# Substitutions in a nanobody against a bacterial glutaredoxin domain-containing protein

The nanobody covers a patch of helices and neighbouring loops on a bacterial glutaredoxin domain-containing protein. All structures and binding effects described here come from computation, not experiment.

Target: MQITAYLKPTCGWSRSVRETLSRYDLCYEDKNIHIPDNYAEMVTKSGQPLSPCVEIDGEMLADIDGQELEDYLLRTDNHISVKQ

Starting nanobody: QVKLEESGGGLVQAGGSLRLSCAASGRTSSIDFMGWFRQTPGKERELVAAIFLDADITHYADSVKGRFTISRDNAKSTVYLQMNSLKPEDTAVYYCAAVDIDRNVLYWGPGTQVTVSS

This is the structural model for those sequences.
């Protein structure tokens, strides 16, 4: 599973995303969107400028929080065994 | 609140140039990012060029790099897009956007049509 998260360092929505990924013991690339190249990458891939965004195996989940991420993981990935 | 107004769109022959302006008014002091997006019918809106206002760091889509230049007027909260060597595939509605990244607040302009004829 290839995960890239476009996050702010100190935002509650970004924290919720980090907490969900940590709870499921998922490795991910954390891209700080205060860095202009990372922000531009997020916008290009998602087609919109709001964060957080999480890309999972090529599918961009735009403008989501940790609960929305968890809902997606539970719906689509049968290999998440750590939450048990 | 922030209000964005674009100007400078229109019809131009391939190889020609246009300059778009985006004037921001209202509570603009918290805006970190201004940029230009474009959209053709049936496609998603795509980022064309952006400027990060604190450090004047610019970013361009690969399709426009070397042809388009984003700039700003520090005194007027205005961002410009100089579009040179225009191609028919540059035809789109161009939207100005402004973002307060920390508050996750987004403002759009109403858009301006750019049409490049062959």
């Amino acid at each position: 599973m290839q995960i890239t998260a476009y996050l702010k360092p100190t935002c509650g929505w970004s924290r919720s995303v980090r907490e969900t990924l940590s709870r499921y013991d998922l490795c991910y690339e954390d891209k700080n969107i205060h860095i202009p190249d990372n922000y531009a990458e997020m916008v290009t891939k998602s087609g919109q400028p709001l964060s957080p965004c999480v890309e999972i195996d090529g599918e961009m989940l735009a403008d989501i929080d940790g609960q929305e991420l968890e809902d997606y993981l539970l719906r689509t990935d049968n290999h998440i065994s750590v939450k048990q | 609140q922030v209000k964005l107004e674009e100007s400078g769109g229109g019809l131009v022959q391939a190889g020609g140039s246009l300059r778009l302006s985006c004037a921001a008014s209202g509570r603009t002091s918290s805006i970190d990012f201004m940029g230009w997006f474009r959209q053709t019918p049936g496609k998603e809106r795509e980022l064309v060029a952006a400027i990060f206002l604190d450090a004047d760091i610019t970013h361009y889509a690969d399709s426009v790099k070397g042809r388009f230049t984003i700039s700003r007027d520090n005194a007027k909260s205005t961002v410009y897009l100089q579009m040179n060597s225009l191609k028919p595939e540059d035809t789109a509605v161009y939207y100005c956007a402004a973002v307060d990244i920390d508050r996750n607040v987004l403002y759009w302009g109403p858009g301006t049509q750019v049409t490049v004829s062959s």

Residues are numbered sequentially along each chain, not by an antibody scheme. The target's helical residues P36, Y39, A40 and V43 meet the binder's CDR1, CDR2 and framework. CDR3 reaches the target's W13 and Y39 and its loop residues K8, H34, P49, L50 and S51. Each step makes one substitution in the best design so far, initially the starting nanobody, and is compared with that design.

## Step 1: F52W

What does a larger aromatic side chain do in CDR2?

Result: F52W is predicted to be neutral. The binder's F52 rests against the target's P36 and Y39. Tryptophan keeps both contacts and extends to A40, but the wider coverage brings no clear gain, and F52 stays.

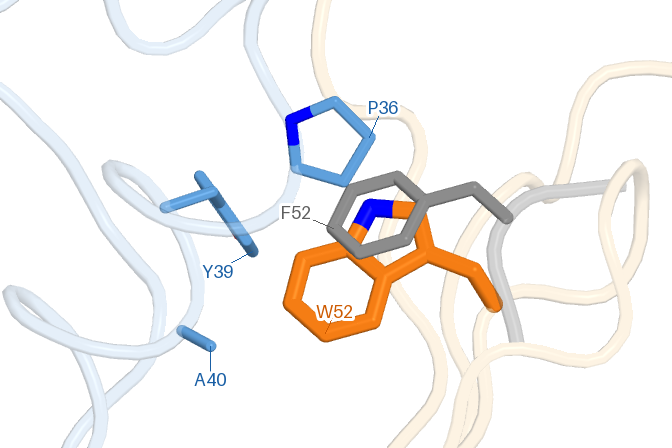
F52W beside the target's P36, Y39 and A40, with the old side chain in gray, the new one in orange and target residues in blue. Here and below, any dashes link polar atoms that lie close in one sampled model; only those that persist from model to model count as bonds in the text.

## Step 2: D102E

What happens when this CDR3 acid grows by one carbon?

Result: D102E leaves predicted binding about the same. Both residues hydrogen-bond to the target's H34 and, through their backbone, to K8. Glutamate also lies against H34. The site seems to accept either acid, and D102 is retained.

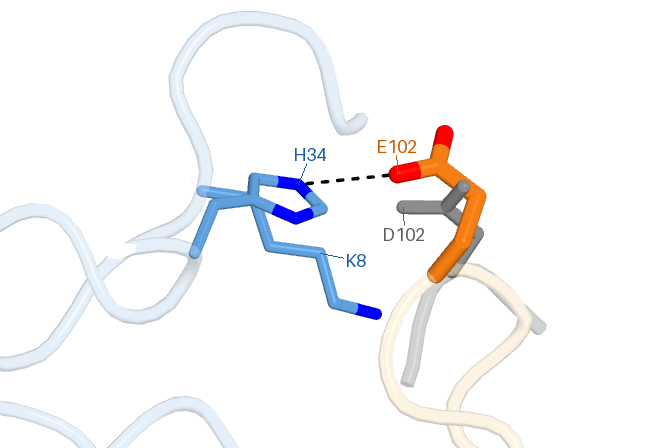
D102E with the target's K8 and H34.

## Step 3: N104I

How does a hydrophobic residue fare in place of this CDR3 amide?

Result: N104I is predicted to impair binding and is dropped. The binder's N104 sits against the target's W13 and L50 and hydrogen-bonds to the backbone of S51. The variant cannot be placed reliably on the target. Isoleucine's side chain cannot form hydrogen bonds, which may explain the loss.

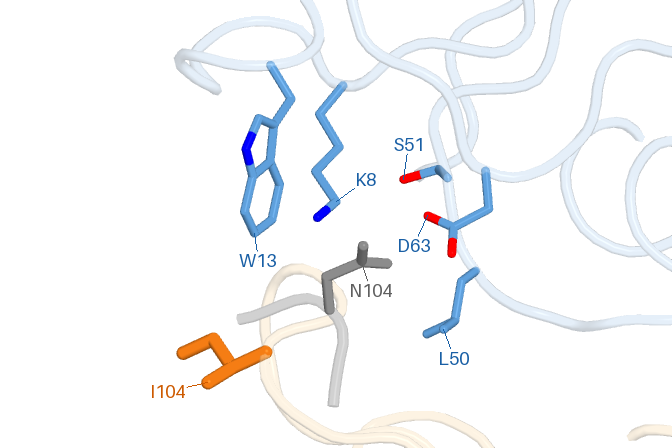
N104I laid onto the earlier design's pose, with the target's K8, W13, L50, S51 and D63.

## Step 4: V99L

What follows from lengthening this aliphatic side chain in CDR3?

Result: V99L is predicted to be deleterious, so V99 stays. Valine contacts the target's P49, whereas the leucine variant has no dependable binding geometry. Since both are hydrophobic, leucine's greater length or different branching is the likely problem.

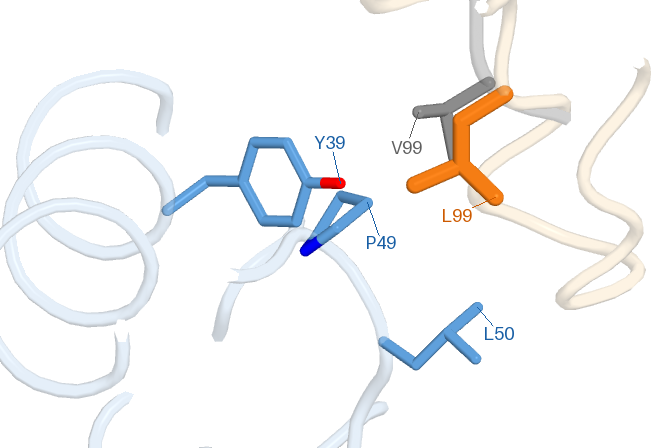
V99L near the target's Y39, P49 and L50.

## Step 5: R103N

What if this CDR3 arginine becomes a short, uncharged amide?

Result: R103N is predicted to make little difference and is not kept. The binder's R103 only grazes the target's K8 and W13, and asparagine makes no consistent contact. Those glancing contacts appear to contribute little.

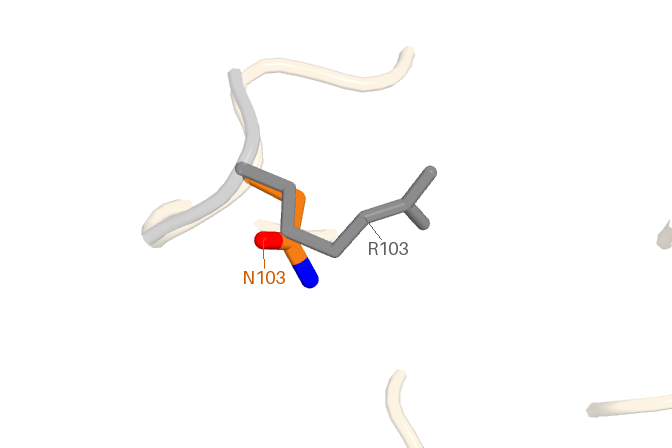
R103N, with no target residue close enough to be drawn.

## Step 6: R103Q

How does a longer amide do at the same position?

Result: The predicted effect of R103Q is neutral, and R103 remains. Of arginine's faint contacts with the target's K8 and W13, glutamine retains only the one with K8. Together, the two amides suggest that the positive charge matters little here.

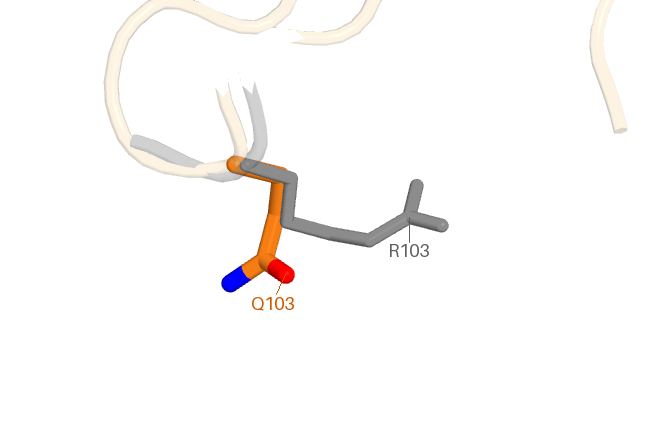
R103Q, with no target residue near enough to appear.

## Step 7: A55L

What does extra hydrophobic bulk do at this CDR2 position?

Result: A55L is predicted to improve binding and joins the best design so far. Alanine has no lasting contact with the target, while leucine just reaches its P36. Leucine may extend the nonpolar cover that the binder's F52 and I57 give this proline, although so light a contact is only a partial explanation.

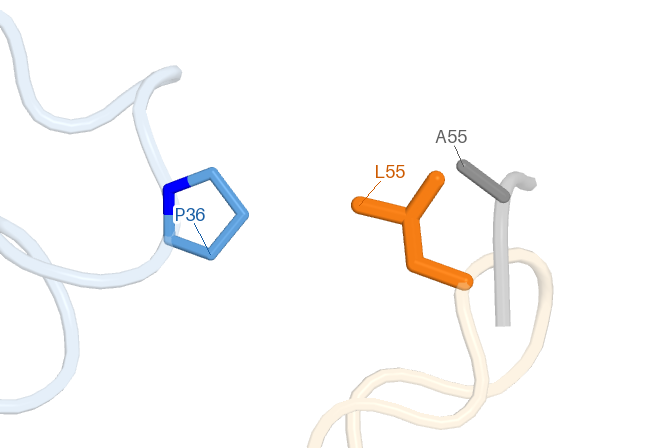
A55L beside the target's P36.

## Step 8: I57G

What happens when this CDR2 side chain is removed?

Result: I57G is predicted to impair binding, so I57 is retained. Isoleucine lies against the target's P36, and glycine loses that contact. The binder's F52 gains a contact with the target's A40, apparently too little to compensate. Glycine may also loosen the loop.

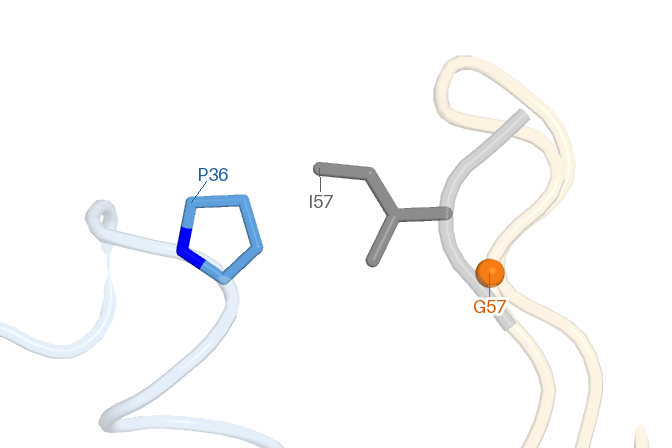
I57G beside the target's P36.

## Step 9: N104S

How does a small hydroxyl side chain compare with this CDR3 amide?

Result: N104S is predicted to be strongly deleterious and is discarded. In the best design so far, N104 touches the target's L50 and hydrogen-bonds to the S51 backbone. With serine, no reliable arrangement of the complex emerges. Polarity alone seems insufficient, perhaps because serine is too short to make the same bond.

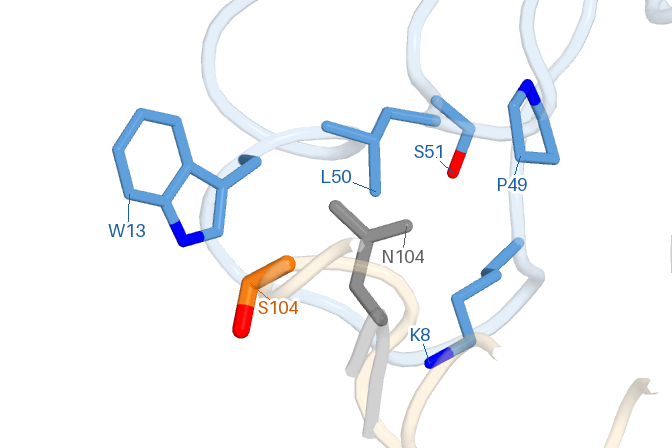
N104S with the target's K8, W13, P49, L50 and S51.

## Step 10: F52A

What is the effect of trimming this CDR2 aromatic to a methyl group?

Result: F52A is predicted to impair binding severely and is not carried forward. Phenylalanine covers the target's P36 and Y39, while the alanine variant's position on the target is uncertain. A broad ring probably supplies nonpolar contact that a methyl group cannot.

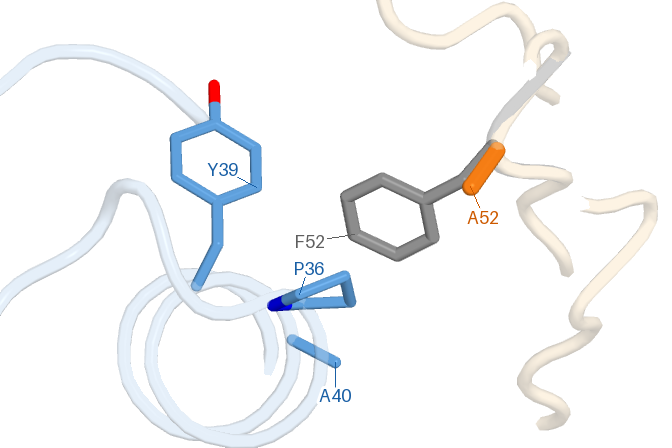
F52A laid onto the earlier design's pose, with the target's P36, Y39 and A40.

## Step 11: F52W

How does tryptophan fare in CDR2 with L55 present?

Result: F52W is predicted to be beneficial, and the best design so far now carries A55L and F52W. As in step 1, tryptophan adds the target's A40 to the contacts with P36 and Y39. The contacts therefore do not explain why the outcomes differ. Nearby L55, the only sequence difference between the two tests, may help seat the larger ring.

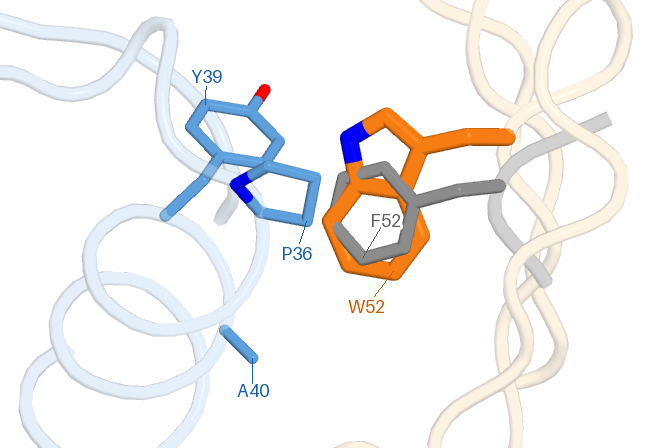
F52W against the target's P36, Y39 and A40.

## Step 12: N104V

What does a compact hydrophobic residue do in place of this CDR3 amide?

Result: A large impairment of binding is predicted for N104V, and N104 stays. Asparagine contacts the target's W13 and L50 and bonds to the S51 backbone, whereas the valine variant cannot be positioned with confidence. With isoleucine and serine also unfavorable, the site seems to need the amide's combination of reach and hydrogen bonding.

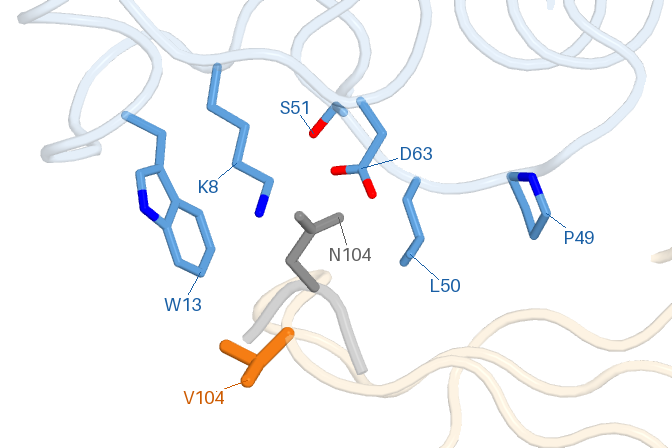
N104V laid onto the earlier design's pose, with the target's K8, W13, P49, L50, S51 and D63.

## Step 13: D102R

What follows from reversing this charge in CDR3?

Result: D102R is predicted to be highly deleterious and is dropped. Aspartate hydrogen-bonds to the target's H34 and, through its backbone, to K8. The arginine variant yields no trustworthy model of the complex. Because glutamate is tolerated, the likely causes are a positive charge near K8, arginine's greater bulk, or both.

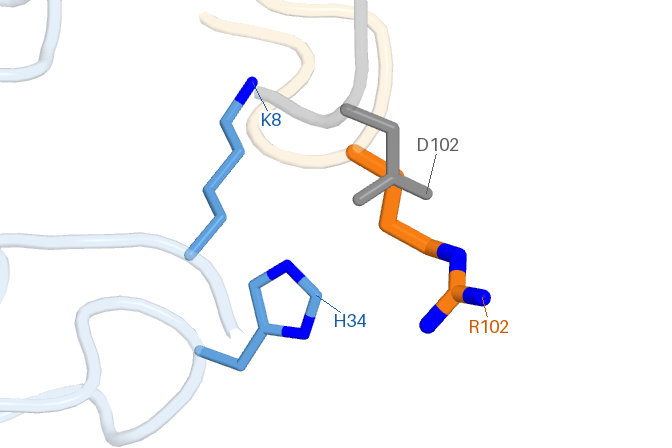
D102R with the target's K8 and H34.

## Step 14: I101Y

How does an aromatic residue compare with this CDR3 isoleucine?

Result: I101Y is predicted to impair binding greatly, so I101 stays. Isoleucine rests on the target's Y39 and makes a backbone hydrogen bond to K8. Tyrosine keeps that bond but leaves Y39, lying against K8 and H34 and hydrogen-bonding to H34.

Elsewhere, the binder's D102 loses both hydrogen bonds and its W52 loses the target's P36. The binder's F33 and V99 gain contacts with the target's P49 and L50, respectively. The bulky ring appears to shift the interface, costing more than the new contacts return.

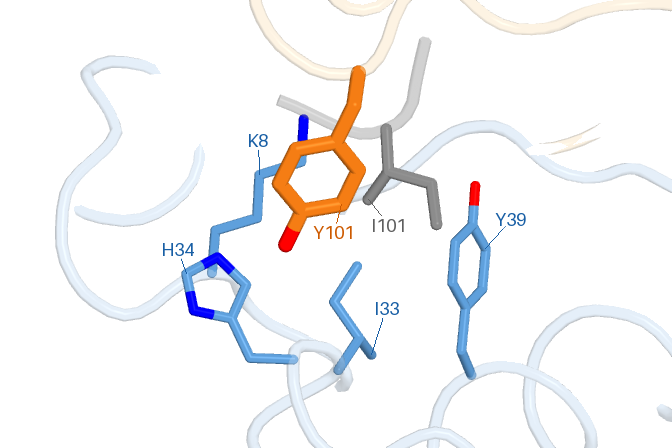
I101Y with the target's K8, I33, H34 and Y39.

## Step 15: L106A

What happens when this CDR3 leucine is shortened?

Result: L106A is predicted to improve binding and is carried forward. Leucine presses against the target's P49 and L50, which alanine only brushes. Meanwhile, the binder's framework residue W108 gains a contact with P49. The smaller side chain may make room for that ring to approach the proline.

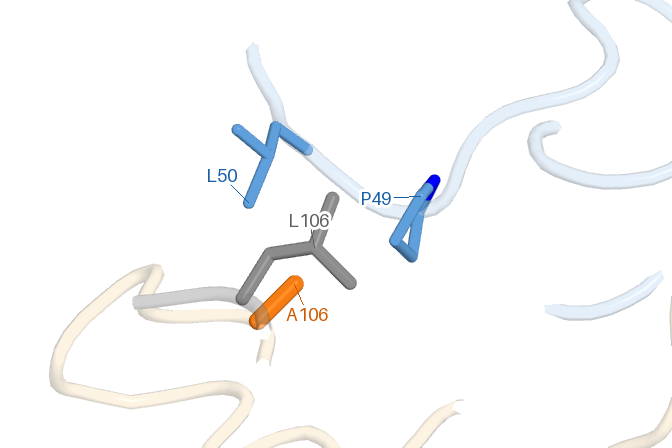
L106A beside the target's P49 and L50.

## Step 16: V105E

What does an acid do in place of this CDR3 valine?

Result: V105E is predicted to be neutral and is not kept. Valine and glutamate both only skim the target's L50. The position seems peripheral enough to accept either chemistry.

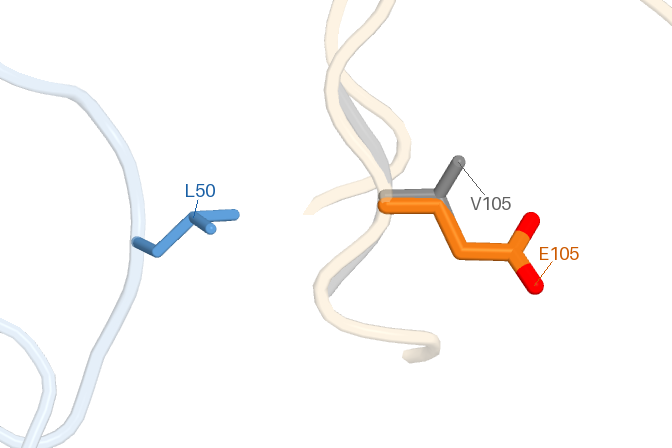
V105E near the target's L50.

## The final design

The best design overall combines F52W, A55L and L106A. It is predicted to bind far better than the starting nanobody, with moderate confidence in the modelled interface.

Final nanobody: QVKLEESGGGLVQAGGSLRLSCAASGRTSSIDFMGWFRQTPGKERELVAAIWLDLDITHYADSVKGRFTISRDNAKSTVYLQMNSLKPEDTAVYYCAAVDIDRNVAYWGPGTQVTVSS

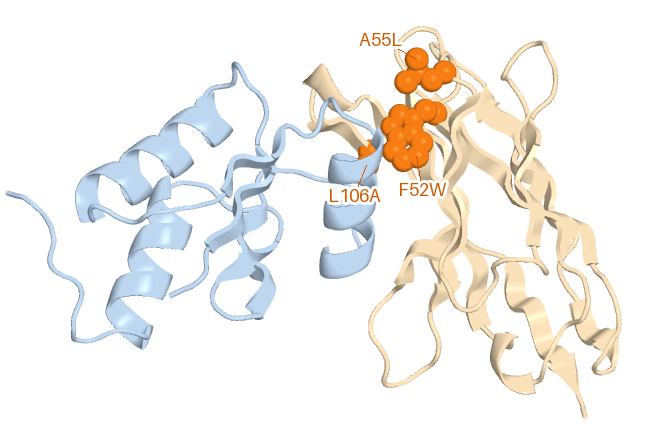
The whole final complex, with the target in pale blue, the binder in pale orange and the side chains that differ from the start as orange spheres.

## What this target wants from a binder

Over the target's P36, Y39 and A40, the predictions favor broad nonpolar cover from the binder: an aromatic at 52, preferably tryptophan alongside leucine at 55, and isoleucine at 57. Cutting back 52 or 57 is unfavorable. The binder's F33, F37, L47 and H59 also contact this helical region but are untested.

Along the target's loops, the predictions favor a precise CDR3 fit. The binder's position 104 prefers asparagine, bonded to the target's S51 backbone, over serine, valine or isoleucine. Position 102 suits an acid near the target's K8 and H34, while 103 and 105 tolerate the changes tried.

Extra bulk is best avoided at several CDR3 positions: the predictions disfavor leucine at 99, tyrosine at 101 and arginine at 102. They favor keeping V99 and I101 and placing alanine at 106, with the binder's W108 resting on the target's P49.